# Mutating a nanobody against a bacterial mechanosensitive channel protein

The target was a bacterial mechanosensitive ion channel family protein: MNPKYGHEVAQAMEDRTEQRDAVIRKAVEETLHPAKIREVRVRESEDHYGDPIYRVDIVLGRDDEKLDTQKAINLWDAVMESLEREGFEVRFPIFTFMTPSEAENEAA

The starting nanobody, numbered sequentially along its chain, was: DVQLQASGGGSVQAGGSLRLSCVASQNVSSMKLLGWYRQVPGSQRERVALIISGLINYAGSVEGRFTISRDNAKNSIYLQMNNLKPEDSAVYYCRAFRIRDYWGQGTQVTVSS

Computed backbone of the complex, before any changes:
Amino acid sequence: MNPKYGHEVAQAMEDRTEQRDAVIRKAVEETLHPAKIREVRVRESEDHYGDPIYRVDIVLGRDDEKLDTQKAINLWDAVMESLEREGFEVRFPIFTFMTPSEAENEAA
Amino acid sequence: DVQLQASGGGSVQAGGSLRLSCVASQNVSSMKLLGWYRQVPGSQRERVALIISGLINYAGSVEGRFTISRDNAKNSIYLQMNNLKPEDSAVYYCRAFRIRDYWGQGTQVTVSS
């Protein structure tokens, strides 16, 4: 592979991944409003069958942030529909909620 | 490759009941998401009921009137619809997801006032 050509392909793939993650973040923020979201982290992963999934870590804005569990149930449809609408691969999302303190301790 | 065959739709008077069935060509027990959606012409498809990661969720407009269930032995998903209202009139689609979406072709429900 030509190094210049390979760099351009790698950058385009990174840009598309960032666009995908922004779509997921927007869907999470809109679904959970008015709860404050500090960060949404997306990783590609597999379940125990080897099926592709997205692991979606949602860092709340504060350690005492209140989360409406009825709204959280809507996350699956909101994320999956947004990915489909924006032309990204739809994978089953696995959501993990954490406080800022939990996220800082887990980062090690 | 999963095929879903929906049936059980029809015409009914308000206050009546219908039971929708959806037969899958593969085990429904392996699906991460099973559900029923409905669509009225000119509107987006809306969620009616889901079984997702072992949890059951209903749209607020149908809670208490509709019941989703599954029978793994028959590879089937059901929607029991009680106390039907004219606003429940729509094409109802079953859905299953494991690594991609599978949708049934729909079954029409028409509720007369």

All structures and binding outcomes here were computed, and none was measured in an experiment.

## Around the target's M80 and F92

F97I changed a residue in the nanobody's CDR3 loop that rested against the target's M80, V90, R91 and F92. The mutant's affinity was estimated to be lower than that of the starting design, the running best. The pose shifted, and I97 touched W76, M80 and F92, suggesting that a flat ring suited this spot better than a branched chain.

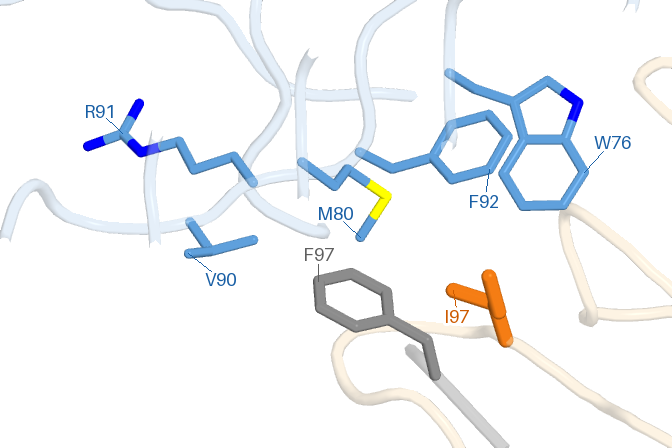
F97I near target W76, M80 and F92, with the old side chain gray, the new one orange and target residues blue. The close-ups each come from a single predicted structure, whose polar contacts are dashed; the text counts only contacts that most of the models share.

L33W enlarged a CDR1 leucine that touched the target's M80. Against the running best, its predicted binding was judged worse. The tryptophan reached W76, D77, M80 and F92, but the binder's Y37, F97 and I99 lost contacts, so its bulk may have unsettled its neighbors.

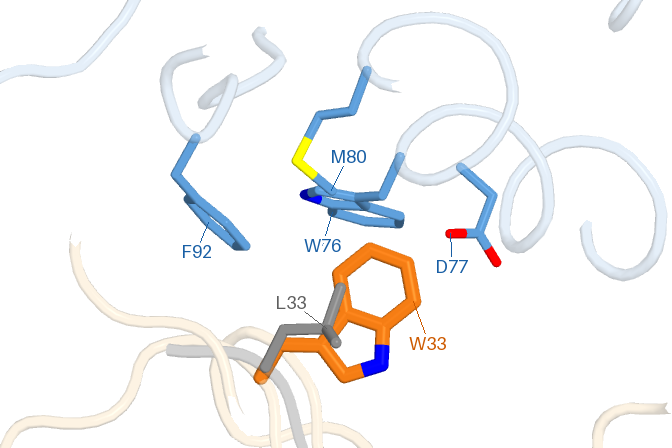
L33W beside target W76, D77, M80 and F92.

## The acidic patch at D47 and D51

K32R and N57H replaced a lysine that formed salt bridges with the target's D47 and D51 and an asparagine lying against its I73. The modelled bond with the target was far weaker than in the running best. H57 still touched I73, while R32 bridged only to D47. Losing D51 may have mattered, though neither mutation was tested alone.

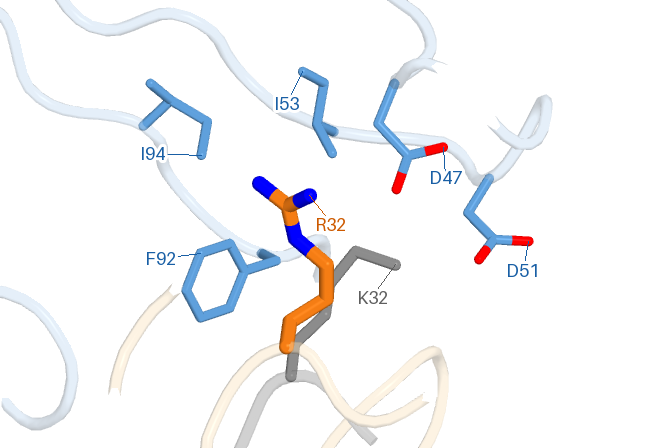
K32R near target D47, D51 and F92.

K32R was next paired with R98V, altering both residues that formed salt bridges with the target's D51. Predicted affinity fell sharply. No reliable pose emerged, so a weakened grip on the acidic patch was only a possible explanation.

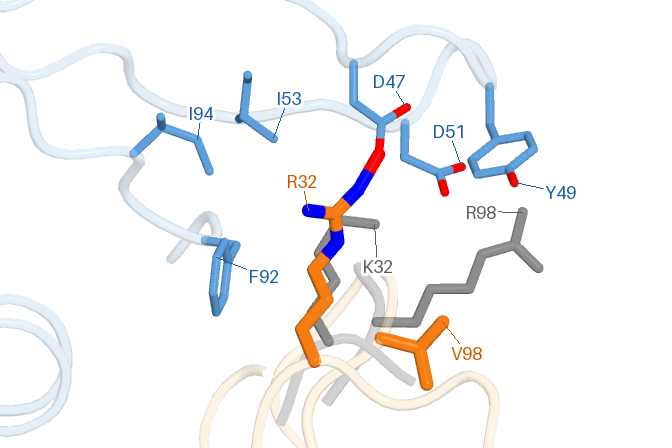
K32R and R98V near target D47, Y49 and D51.

## CDR2 and the target's helix

I52V trimmed a CDR2 side chain nestled against the target's W76 and F92. Computed binding strength seemed higher, and this mutant became the running best. Valine kept both contacts and also touched I73 in this model, perhaps because a smaller side chain let the loop settle closer.

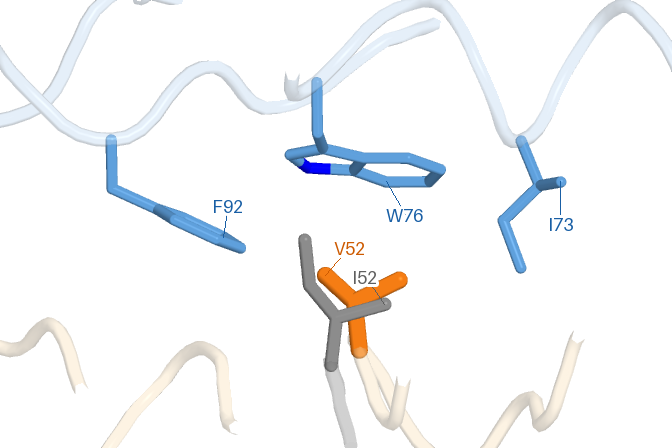
I52V among target I73, W76 and F92.

I56V and R98D changed a residue that grazed the target's I73 and an arginine paired with its D51. Affinity was estimated to be far below that of the running best. The nanobody could not be placed confidently, plausibly because the new aspartate and D51 repelled each other, although I56V's share was unknown.

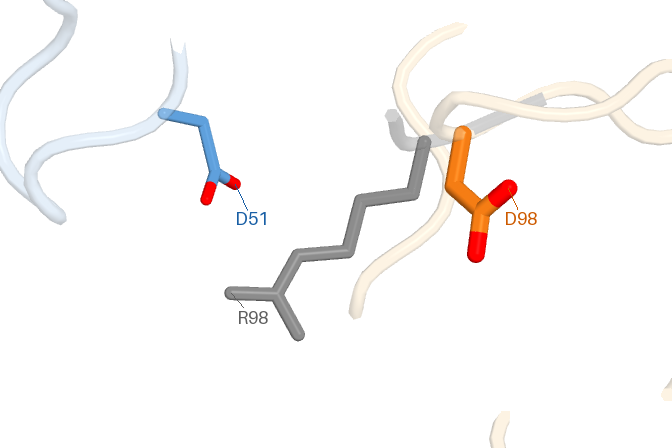
R98D beside target D51.

N57D put a charge on a residue that hydrogen-bonded to the target's Q70 and touched its I73. Predicted binding was judged equivalent to the running best, and the mutation was not kept. Aspartate retained the I73 contact without the hydrogen bond, suggesting that this bond contributed little.

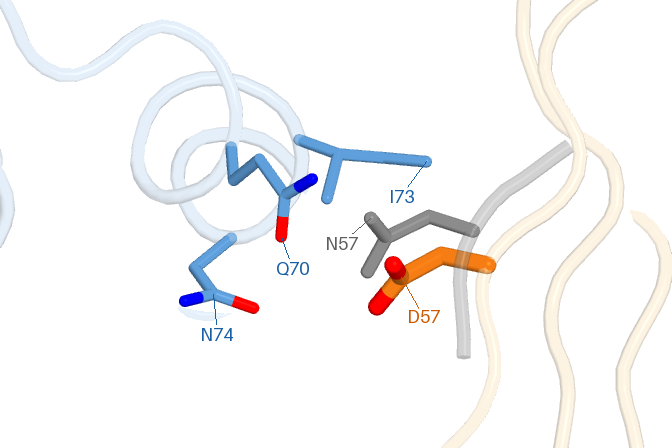
N57D near target Q70, I73 and N74.

## Toward the target's Y49 and F95

S30R and S53Q lengthened two serines, the first with no consistent partner and the second touching the target's W76. The modelled bond with the target was stronger, and both mutations joined I52V in the running best. R30 lay against Y49 and formed a salt bridge with D51. Q53 touched W76, I94 and F95 and hydrogen-bonded to the F95 backbone. Either or both may have outweighed the contacts that the binder's Y37 and R47 lost with the target's D77.

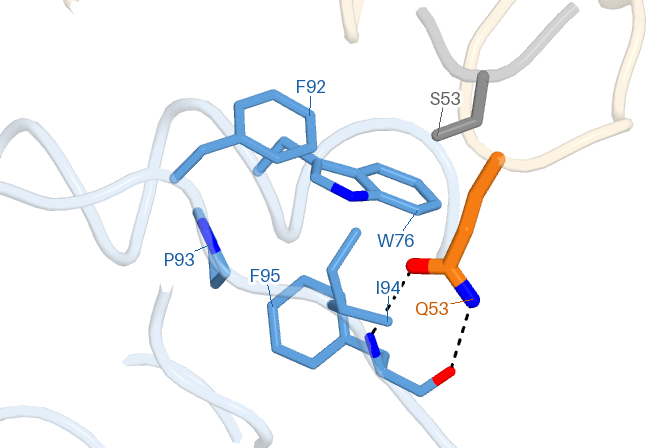
S53Q beside target W76, I94 and F95.

V52L and Q53R altered the valine against the target's W76 and F92 and the glutamine bonded to its F95. Predicted affinity dropped steeply. Leucine kept the valine's partners, but arginine touched only F92 and I94. The lost backbone bond, crowding at position 52, or both could have been responsible.

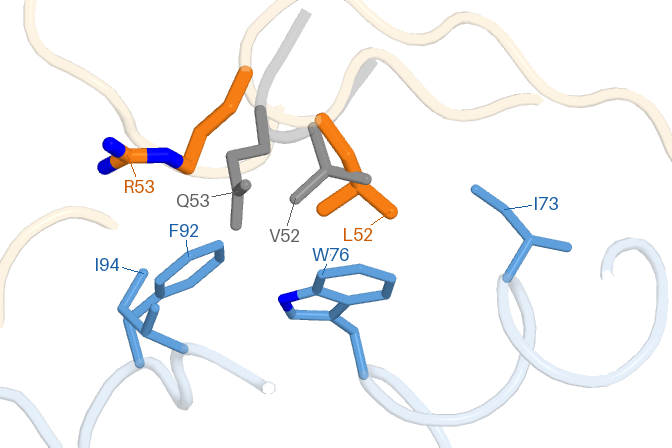
V52L and Q53R near target W76, F92 and I94, with the old binder laid onto the new pose.

## CDR3 and the target's D77 and M80

R95S and I99L replaced an arginine salt-bridged to the target's D77 and an isoleucine touching its D51. Computed binding strength seemed far lower than for the running best. L99 still met D51, whereas S95 had no lasting contact. The binder's R47 picked up a bridge to D77, apparently without making up the loss.

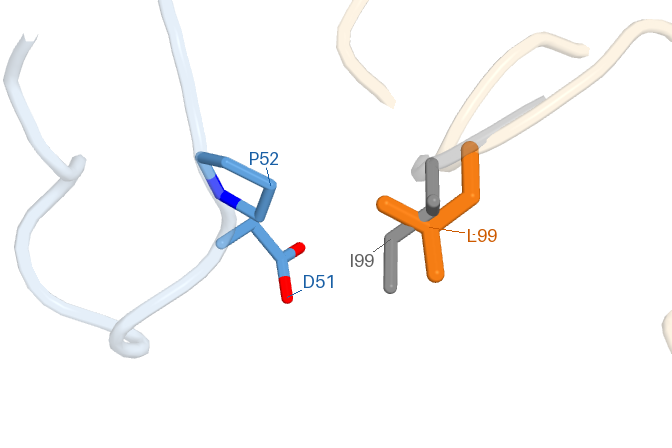
I99L beside target D51 and P52.

V52S and R95E made the valine against the target's W76 and F92 polar and reversed the charge facing its D77. Estimated affinity was far below that of the running best. There was no dependable pose to inspect, but lost hydrophobic contact and repulsion from D77 were both plausible causes.

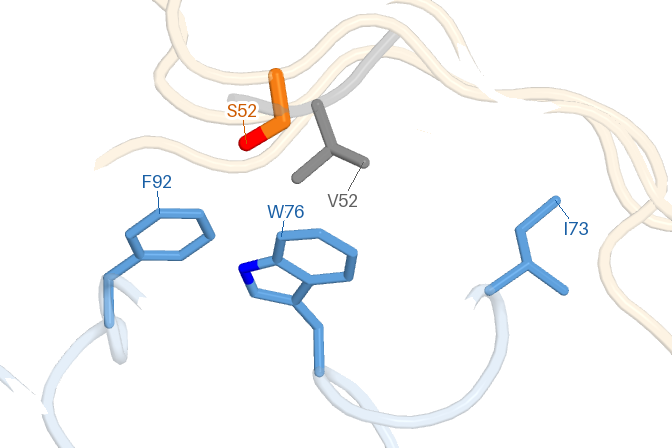
V52S near target I73, W76 and F92.

F97Y added a hydroxyl to the ring resting on the target's M80 and F92. Its predicted binding was judged better, and it was carried into the running best. Tyrosine touched the same residues, so the contacts did not explain the gain. Together with F97I, the result suggested a preference for an aromatic ring here.

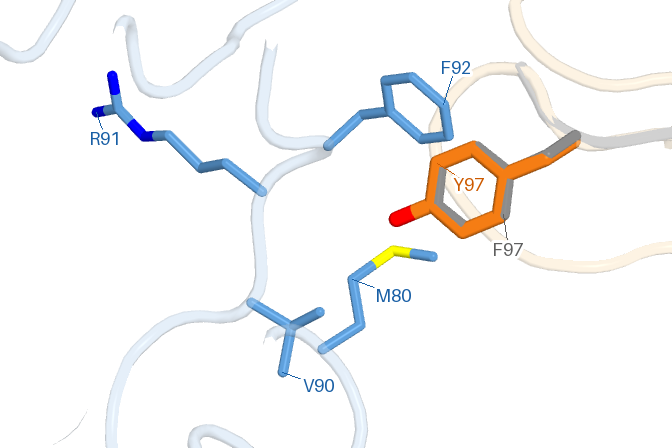
F97Y beside target M80, V90, R91 and F92.

S29Q and R95S changed a serine that brushed the target's Y49 and the arginine paired with its D77. The modelled bond with the target was weaker than in the running best. Q29 still only skimmed Y49, and S95 let go of D77. That again pointed to the missing arginine, even with the binder's R47 stepping in.

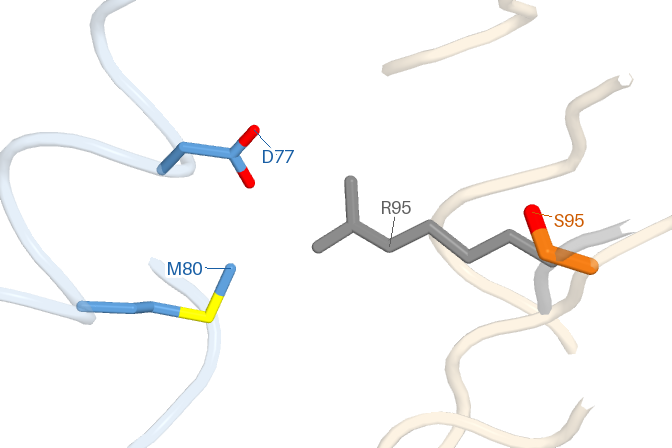
R95S near target D77 and M80.

## Either side of the target's F92

K32H replaced the lysine that bridged to the target's D47 and D51 and leaned on its I53 and F92. Predicted affinity was about unchanged, and lysine stayed. Histidine hydrogen-bonded to D47 and still touched F92, which may have sufficed with the binder's R30 and R98 available to pair with D51.

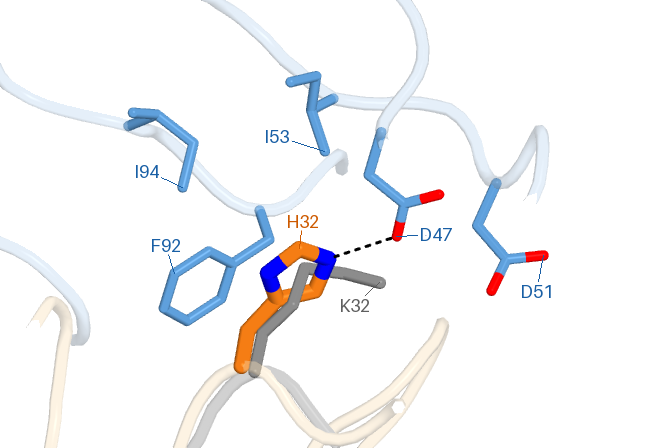
K32H near target D47, D51, I53 and F92.

V52W and Q53F put large rings where valine touched the target's W76 and F92 and glutamine hydrogen-bonded to its W76 and F95. Computed binding strength seemed much lower than for the running best. W52 touched only F92, while F53 met F92 and I94. The rings were probably too bulky, and phenylalanine's side chain could not replace the hydrogen bonds.

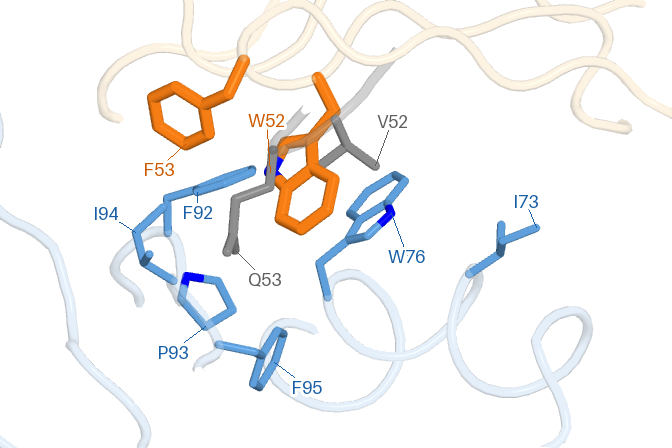
V52W and Q53F near target W76, F92, I94 and F95.

## Around the target's D51 and I73

R30L and L50F changed the arginine engaging the target's Y49 and D51 and a leucine against its I73. Affinity was estimated to be far lower than that of the running best. The contacts with Y49 and I73 survived, but L30 could not form a salt bridge with D51, a likely part of the cost.

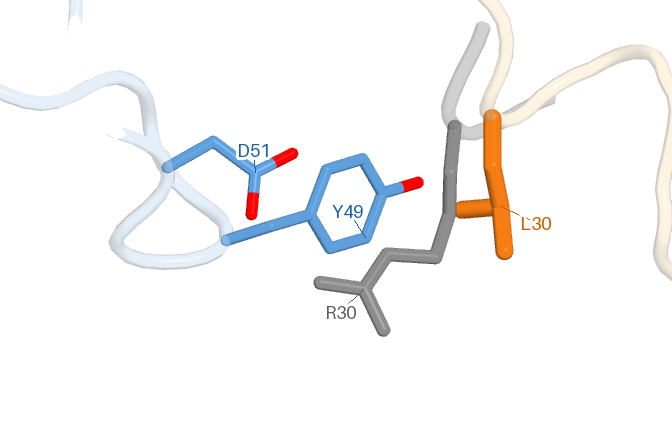
R30L beside target Y49 and D51.

I99L, on its own, reshaped the side chain touching the target's D51. Its predicted binding was judged equivalent, leaving the running best unchanged. Leucine kept D51 and added P52. This tolerance suggested that R95S had driven the earlier loss when the two were combined.

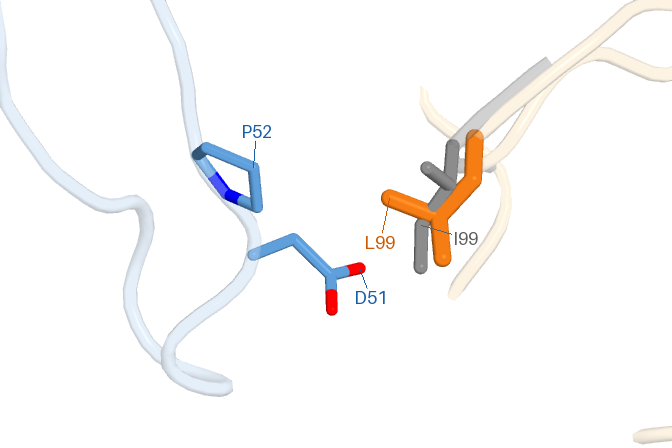
I99L near target D51 and P52.

L50F, also alone, replaced the leucine against the target's I73. The modelled bond with the target was weaker than in the running best. Phenylalanine still touched I73, so the contacts offered no clear reason. The drop was smaller than when R30L came with it, implying that both mutations had hurt.

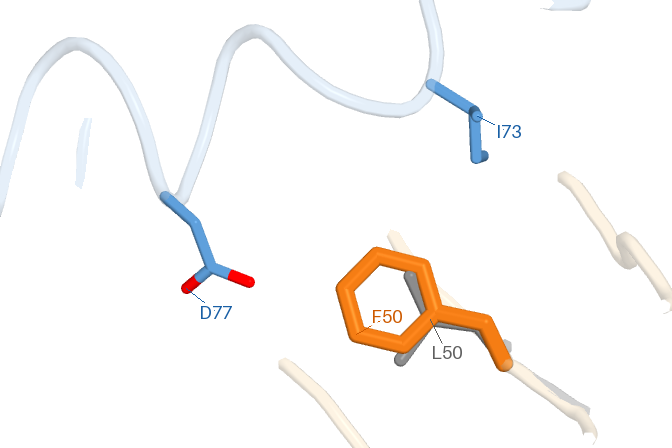
L50F beside target I73 and D77.

## What this target wants from a binder

The best design carried S30R, I52V, S53Q and F97Y, and was predicted to bind far better than the start, with a confidently modelled interface: DVQLQASGGGSVQAGGSLRLSCVASQNVSRMKLLGWYRQVPGSQRERVALIVQGLINYAGSVEGRFTISRDNAKNSIYLQMNNLKPEDSAVYYCRAYRIRDYWGQGTQVTVSS

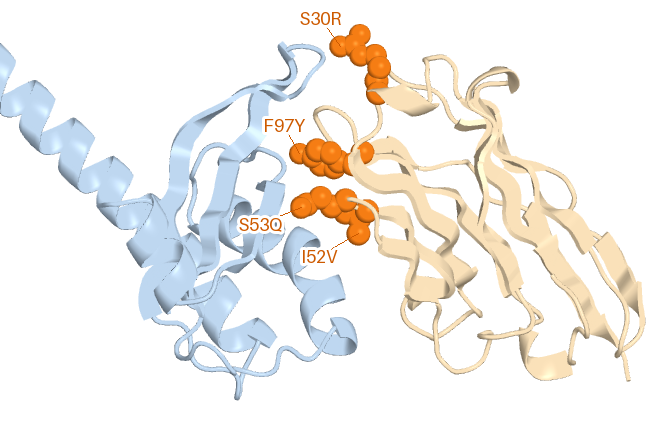
The final complex, with the target pale blue, the binder pale orange and the mutated side chains as orange spheres.

The predictions favored positive charge opposite the target's aspartates. The binder's R30, K32 and R98 served the patch at D47 and D51, and its R95 paired with D77. Histidine was tolerated at position 32, but every mutant that removed one of those arginines fared worse, though each also carried a second mutation.

Against the target's hydrophobic I73, W76, M80 and F92, the predictions favored fit over bulk: leucines at binder positions 33 and 50, a small valine at 52 and an aromatic ring, preferably tyrosine, at 97. At 53, the favored design had a glutamine that could hydrogen-bond to the backbone of the target's F95. Binder positions 57 and 99 accepted similarly sized replacements.

The predictions argued against large rings at binder positions 33, 50, 52 and 53, against giving up the ring at 97, and against acidic side chains facing the target's D51 or D77.